# Reading an antibody interface with an archaeal AsnC family regulator

Target, an AsnC family transcriptional regulator from Archaea (possibly a single domain of it): METVYVLINVESGALEPVMKKIAEMKNVKDVAVVTGAYDILARIEGEYITDVLTSVVRGIRQIEGVTYTETLVVVKL

Starting antibody Fv: VH: QVQLVQSGAEVKKPGSSVKVSCKASGYNFDQQYIHWVRQAPGQGLEWMGWIDPEFGLTQYNEKFKGRVTITADKSTSTAYMELSSLRSEDTAVYYCARDVYNTFYWGQGTTVTVSS VL: DIQMTQSPSSLSASVGDRVTITCKASQNIGTNLAWYQQKPGKAPKSLISSASTLQSGVPSRFSGSGSGTDFTLTISSLQPEDFATYFCQQQDLYPSTFGQGTKVEIK

Antibody residues are marked HC (heavy chain) or LC (light chain) and numbered sequentially along each chain, not by an antibody scheme. Unmarked residues belong to the target. All structures and changes in binding described here were predicted by computation, and none was measured.

The site comprised a helical face from T50 to Q62, the loop from I63 to V66, and the strand from T67 to T71. Two arginines dominated its charge. At the start, R61 formed salt bridges with HC D52 and E54, while R58 met HC Y33, HC D99 and LC Y94. HC W50, F55 and L57 covered the region around L53 and T54, HC Q31 reached the strand, and HC Y101 lay along the loop.

Each variant was made from, and compared with, the parent: the leading design at that point.

## 1. HC Q31S/F55L

HC Q31S/F55L made predicted binding far weaker. In the parent, HC Q31 in CDR-H1 rested against Y68 and hydrogen-bonded to the T69 backbone, while HC F55 in CDR-H2 covered L53 and T71. Both replacements were smaller and may have fallen short of those partners, but the variant could not be placed reliably on the target.

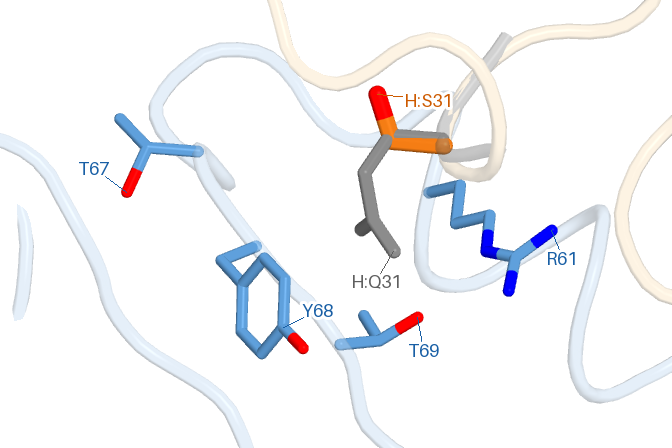
HC Q31S laid onto the parent's pose near Y68 and T69, with the old side chain gray, the new one orange and target residues blue. Each close-up shows one of several predicted models, with close polar atoms joined by dashes; the text goes by what most predictions agree on, which may be fewer bonds.

## 2. HC Y33D/Y101Q and LC L33V

With HC Y33D/Y101Q and LC L33V, predicted binding was stronger. HC D33 replaced an aromatic contact with a salt bridge to R58, and HC W50 gained contact with V57 and R58. In CDR-H3, HC Q101 still met Q62 and E64 but lost the tyrosine's hold on I63, G65 and V66. LC position 33 had no lasting target contact either way.

The new charge pair plausibly helped, though no swap was tested alone. This variant became the parent.

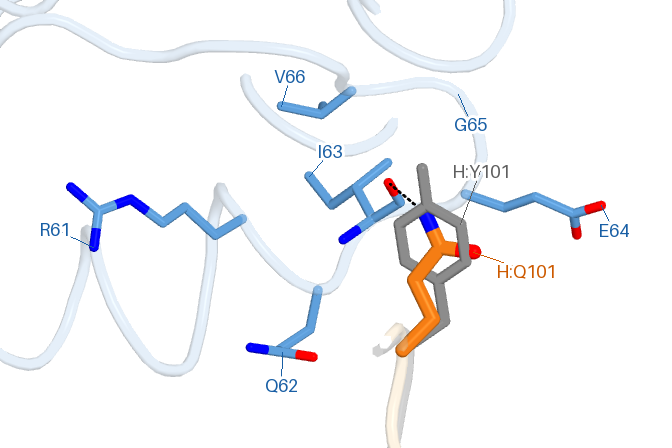
HC Y101Q beside the target stretch from R61 to V66.

## 3. HC D30T/Q31Y/L57T

Predicted binding fell sharply with HC D30T/Q31Y/L57T, and no dependable complex emerged. In the parent, the HC D30 backbone had bonded to R61, and HC L57 had leaned on L53. Tyrosine may have been too bulky for the place HC Q31 held by the strand, and threonine offered L53 less nonpolar surface than leucine.

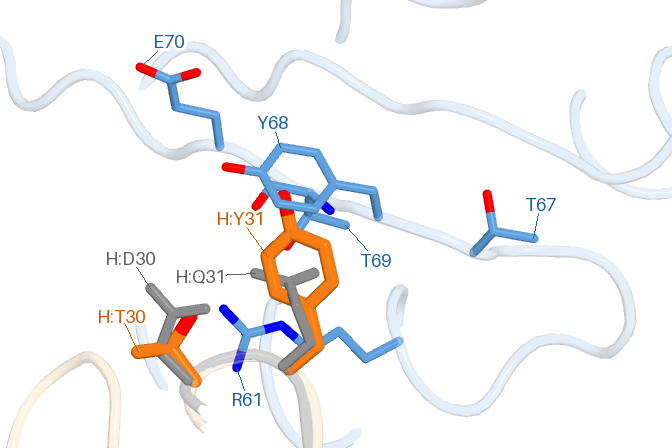
HC D30T/Q31Y laid onto the parent's pose near R61, Y68 and T69.

## 4. HC N28H/E54S/D99Y

The HC N28H/E54S/D99Y variant had weaker predicted binding. HC S54 kept only a hydrogen bond to R61 where glutamate had made a salt bridge. HC Y99 lay against R58 and Q62 in place of the aspartate's salt bridge, and HC D33 lost its pairing with R58 too. HC H28 gave up a faint contact with Y68. Loosening the charge pairs at both arginines together was a likely cost.

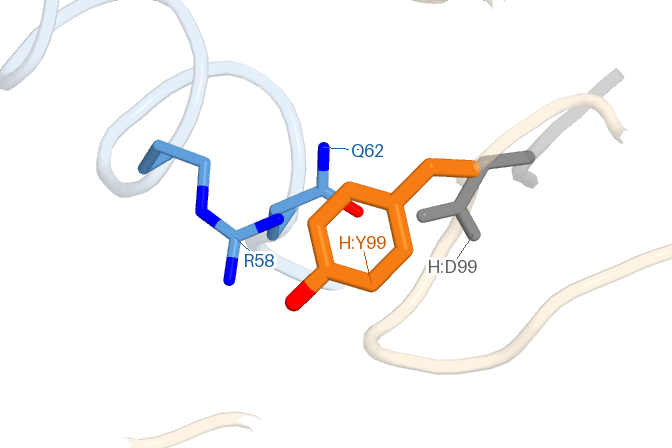
HC D99Y beside R58 and Q62.

## 5. HC E54Q/L57Q and LC Y94P

Combining HC E54Q/L57Q with LC Y94P weakened predicted binding. HC Q54, similar in shape to glutamate but uncharged, only grazed R61, T69 and T71. HC Q57 left L53, and LC P94 in CDR-L3 could not supply the tyrosine's hydrogen bond to R58. HC D33 picked up a salt bridge to R61, apparently too little to compensate.

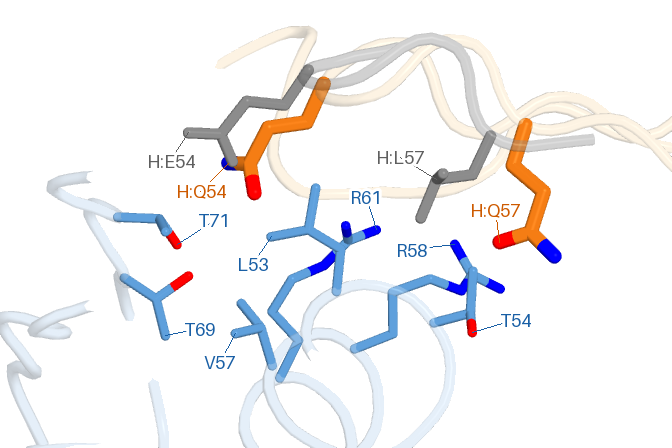
HC E54Q/L57Q near L53, T54, R58 and R61.

## 6. HC Q31G/Q101E

Far weaker binding was predicted for HC Q31G/Q101E, whose position on the target was uncertain. Glycine removed the side chain that had reached Y68 and T69. Glutamate put a negative charge where HC Q101 had touched E64, inviting repulsion. Either could have been responsible.

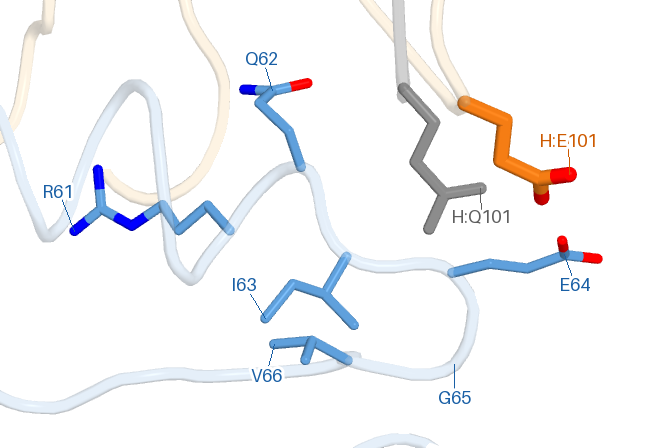
HC Q101E laid onto the parent's pose near Q62 and E64.

## 7. HC E54N

On its own, HC E54N left predicted binding much weaker, and the model found no convincing arrangement. Asparagine is shorter than glutamate and neutral, so it could not reproduce the salt bridge to R61. Serine and glutamine here had also appeared in weaker variants, suggesting that the negative charge mattered.

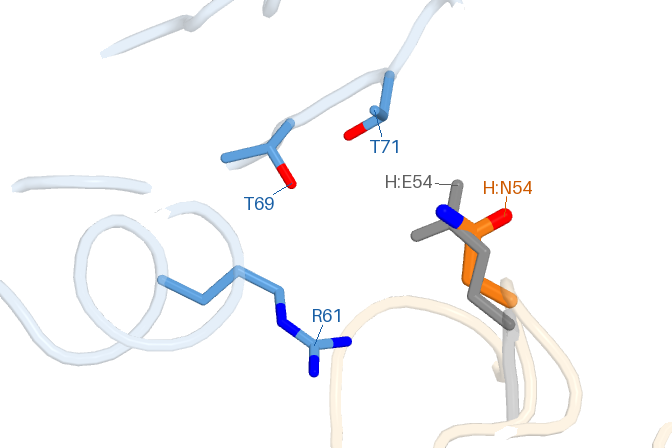
HC E54N near R61, T69 and T71.

## 8. HC D52I/Q101L and LC Y94D

Predicted binding was essentially unchanged by HC D52I/Q101L with LC Y94D. HC I52 stayed against V57 but gave up the salt bridge to R61. HC L101 reproduced the glutamine's contacts with Q62 and E64. LC D94 turned a hydrogen bond to R58 into a salt bridge, while HC D99 lost its own. Gains and losses may have cancelled, and the parent was retained.

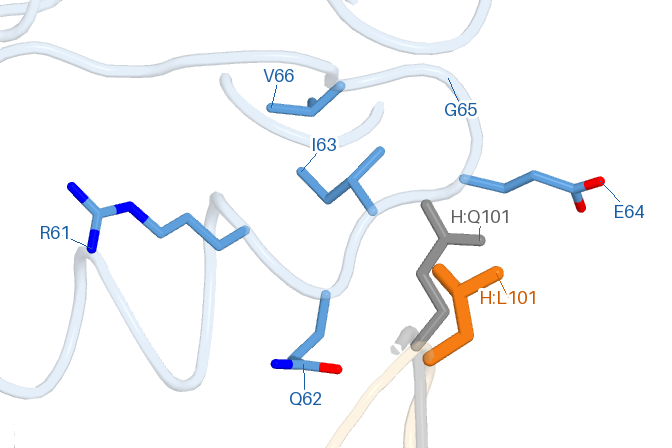
HC Q101L alongside Q62, I63 and E64.

## 9. HC F55N

The single swap HC F55N gave weaker predicted binding. Phenylalanine had spanned L53, V57 and T71, whereas asparagine merely brushed L53. HC E54 gained hydrogen bonds to T71, but other contacts with R58, R61 and Q62 slipped. This largely nonpolar patch seemed to need broad hydrophobic cover, which a small amide could not give.

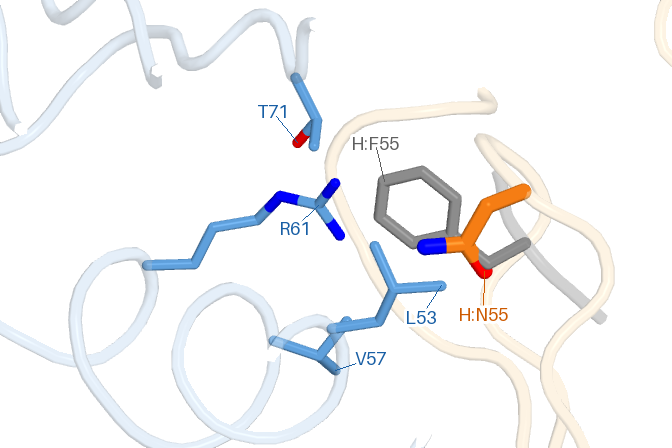
HC F55N facing L53, V57 and T71.

## 10. HC D52G/L57Y and LC Y94F

HC D52G/L57Y with LC Y94F produced a large drop in predicted binding. Glycine removed the side chain that had met V57 and R61, phenylalanine lacked the hydroxyl for bonding to R58, and HC Y57 added bulk beside L53. Without a trustworthy complex, these possible costs could not be separated.

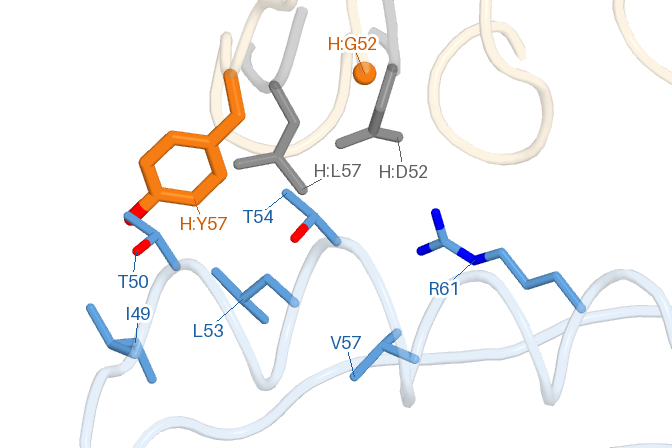
HC D52G/L57Y near L53, V57 and R61.

## 11. HC Q31D and LC Y94E

For HC Q31D with LC Y94E, predicted binding was far weaker. LC E94 formed a salt bridge with R58, but the shorter HC D31 lost Y68 and T69 and only skimmed R61. The HC D30 backbone also let go of R61. Every variant replacing HC Q31 had fared badly, which pointed to its reach to the strand, although it was never swapped alone.

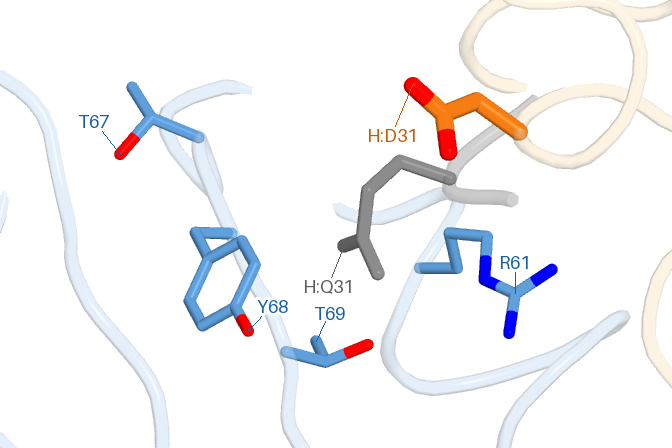
HC Q31D near R61, Y68 and T69.

## 12. HC N28I/L57Y

Predicted binding weakened greatly with HC N28I/L57Y, and the binding geometry was unresolved. HC N28 had made only glancing contact with Y68, so suspicion fell more on exchanging the leucine at L53 for a larger, rigid ring. An effect of isoleucine on the shape of CDR-H1 remained possible.

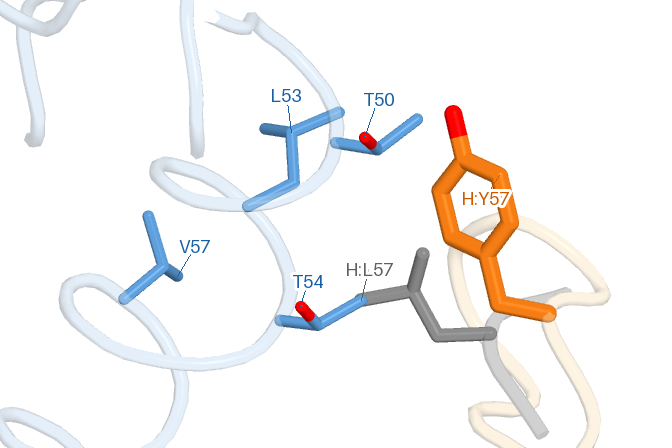
HC L57Y near T50, L53, T54 and V57.

## 13. HC D30L/Q101Y

HC D30L/Q101Y made predicted binding far stronger. The returning tyrosine kept the contacts with Q62 and E64, recovered I63, and again hydrogen-bonded to the backbone of G65 and V66. HC N102 also settled against Q62. HC L30 preserved the bond to R61, which ran through its backbone.

A ring lying along the loop, tipped with a hydroxyl, offered the clearest explanation, though the leucine may have contributed. Both swaps passed into the new parent. In hindsight, variant 2 may have advanced despite losing this tyrosine.

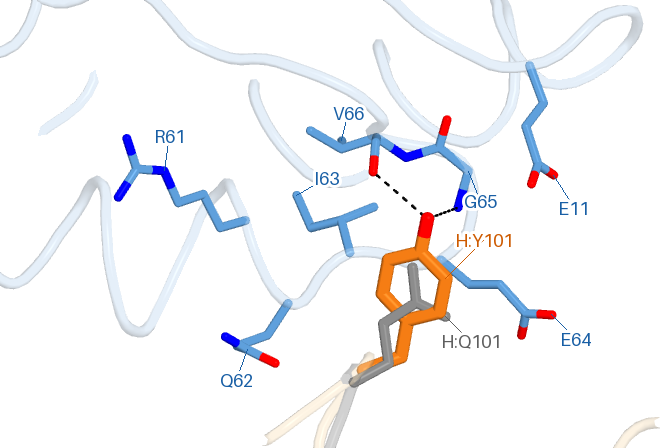
HC Q101Y along the target stretch from Q62 to V66.

## 14. HC D99N

Stronger binding was predicted for HC D99N. The swap removed a salt bridge to R58, and the asparagine itself only lightly touched Q62. Its neighbours rearranged: HC D33 left R58 to contact V57 and hydrogen-bond to Q62, and the LC Q91 backbone bonded to R58, while HC N102 and LC Y94 lost their hydrogen bonds to that arginine.

The benefit therefore seemed indirect, perhaps from a neutral amide easing the crowding of negative charge near HC D33. This variant took over as parent.

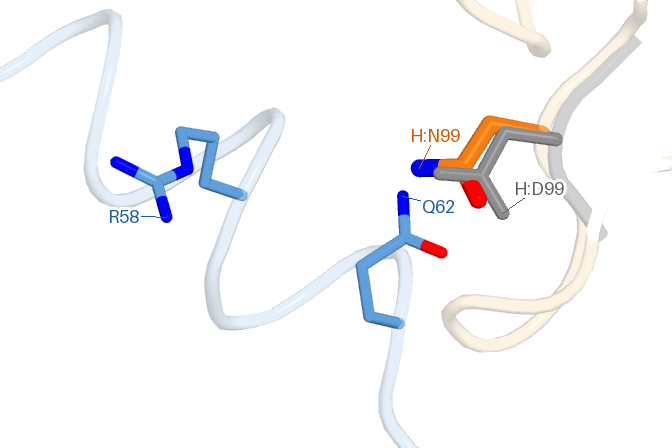
HC D99N beside R58 and Q62.

## 15. HC D52L

Predicted binding became weaker with HC D52L. Leucine maintained contact with V57 but could not pair with R61, and HC W50, F55 and L57 each lost a contact with the helix. Aspartate probably supplied both charge and a compact fit. Isoleucine had been tolerated here in variant 8, but its different shape or the accompanying swaps could have masked the cost.

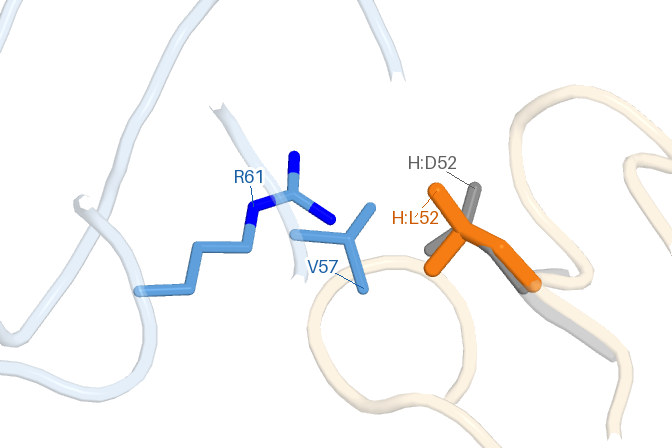
HC D52L near V57 and R61.

## 16. HC N102D

HC N102D left predicted binding about where it was. Both residues rested against Q62 and hydrogen-bonded to it through their backbone, interactions that needed no particular side-chain charge. The parent kept its asparagine.

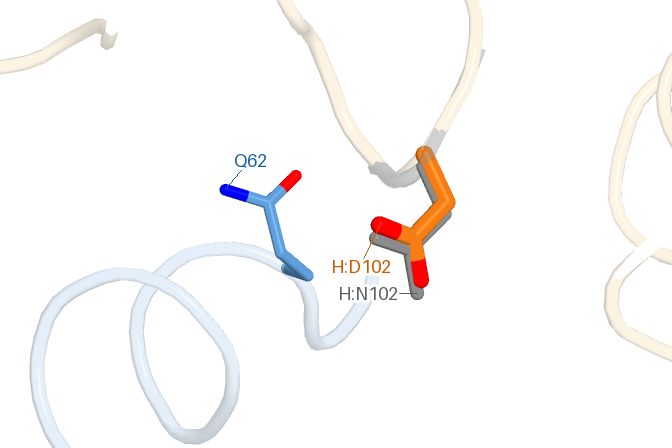
HC N102D next to Q62.

## 17. HC N99D/V100H/Y101H

The CDR-H3 swaps HC N99D/V100H/Y101H brought much weaker predicted binding. HC D99 regained its salt bridge to R58, but the bonds from HC D33 to Q62 and from LC Q91 to R58 disappeared. HC H100, like the valine, hardly met Q62. The smaller ring of HC H101 still bonded to V66 but missed I63 and G65. The variant thus undid features of both preceding gains.

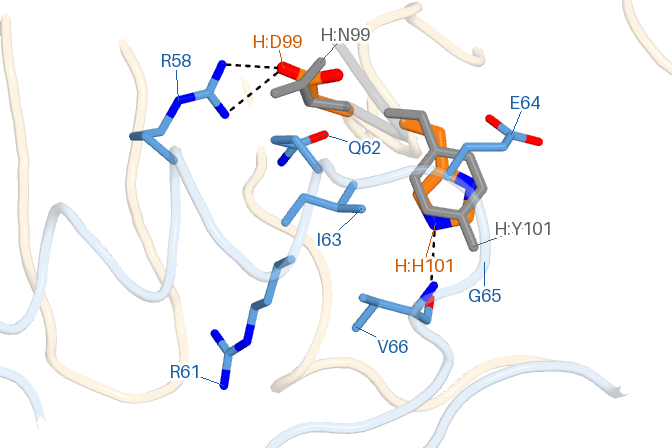
HC N99D/Y101H near R58 and the stretch from Q62 to V66.

## 18. HC N99G

With HC N99G, predicted binding was far weaker. Neither residue made more than a passing contact with Q62, yet HC D33 and N102 lost interactions with Q62, and HC Y101 lost its bond to G65. LC Y94 regained a hydrogen bond to R58. Removing the charge at HC position 99 was evidently not enough: asparagine probably also supported CDR-H3 in a way that flexible glycine could not.

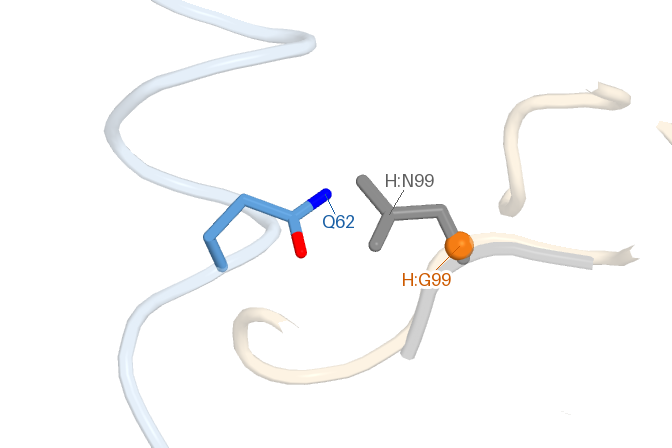
HC N99G near Q62.

## The final design and what the target wants

Variant 14 was the best overall. It carried HC D30L/Y33D/D99N and LC L33V, with HC Y101 restored. Its interface was modelled with confidence, and its predicted binding was far stronger than that of the starting antibody.

Final design: VH: QVQLVQSGAEVKKPGSSVKVSCKASGYNFLQQDIHWVRQAPGQGLEWMGWIDPEFGLTQYNEKFKGRVTITADKSTSTAYMELSSLRSEDTAVYYCARNVYNTFYWGQGTTVTVSS VL: DIQMTQSPSSLSASVGDRVTITCKASQNIGTNVAWYQQKPGKAPKSLISSASTLQSGVPSRFSGSGSGTDFTLTISSLQPEDFATYFCQQQDLYPSTFGQGTKVEIK

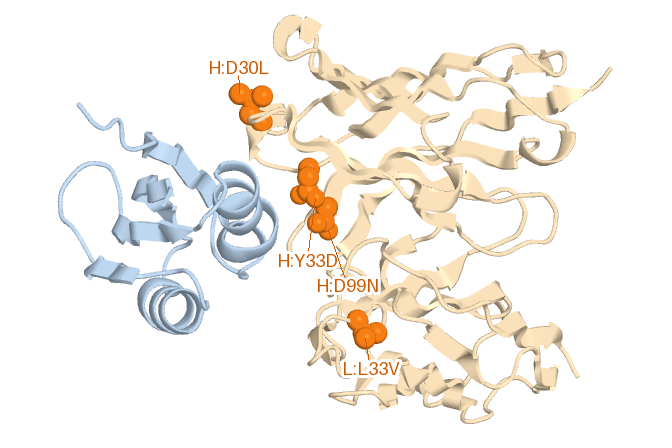
The whole final complex, with the target pale blue, the antibody pale orange and side chains that differ from the start as orange spheres.

The predictions favored acidic side chains facing R61, at HC E54 and, less strictly, HC D52. They favored hydrophobic cover for L53, V57 and T71, chiefly from HC F55, flanked by HC W50 and L57. Tyrosine suited HC position 101, where it lay along Q62 to E64 and bonded to the loop backbone. Glutamine appeared to suit HC position 31, reaching Y68 and T69. The evidence for HC Q31, L57 and Y101 came only from combined swaps.

Around R58 and Q62, the favored arrangement was aspartate at HC position 33 and neutral asparagine at HC position 99. R58 was then held by the backbone of LC Q91 and D92 and the rings of HC W50 and LC Y94. HC position 102 accepted either asparagine or aspartate.

The predictions argued against neutralizing HC E54, putting a small polar residue in place of HC F55, replacing HC Q31 or L57, shrinking HC Y101, or using glycine at HC position 99. Nor did they reward every charge pair: R61 appeared to need its acidic partner, whereas R58 was best served without a salt bridge.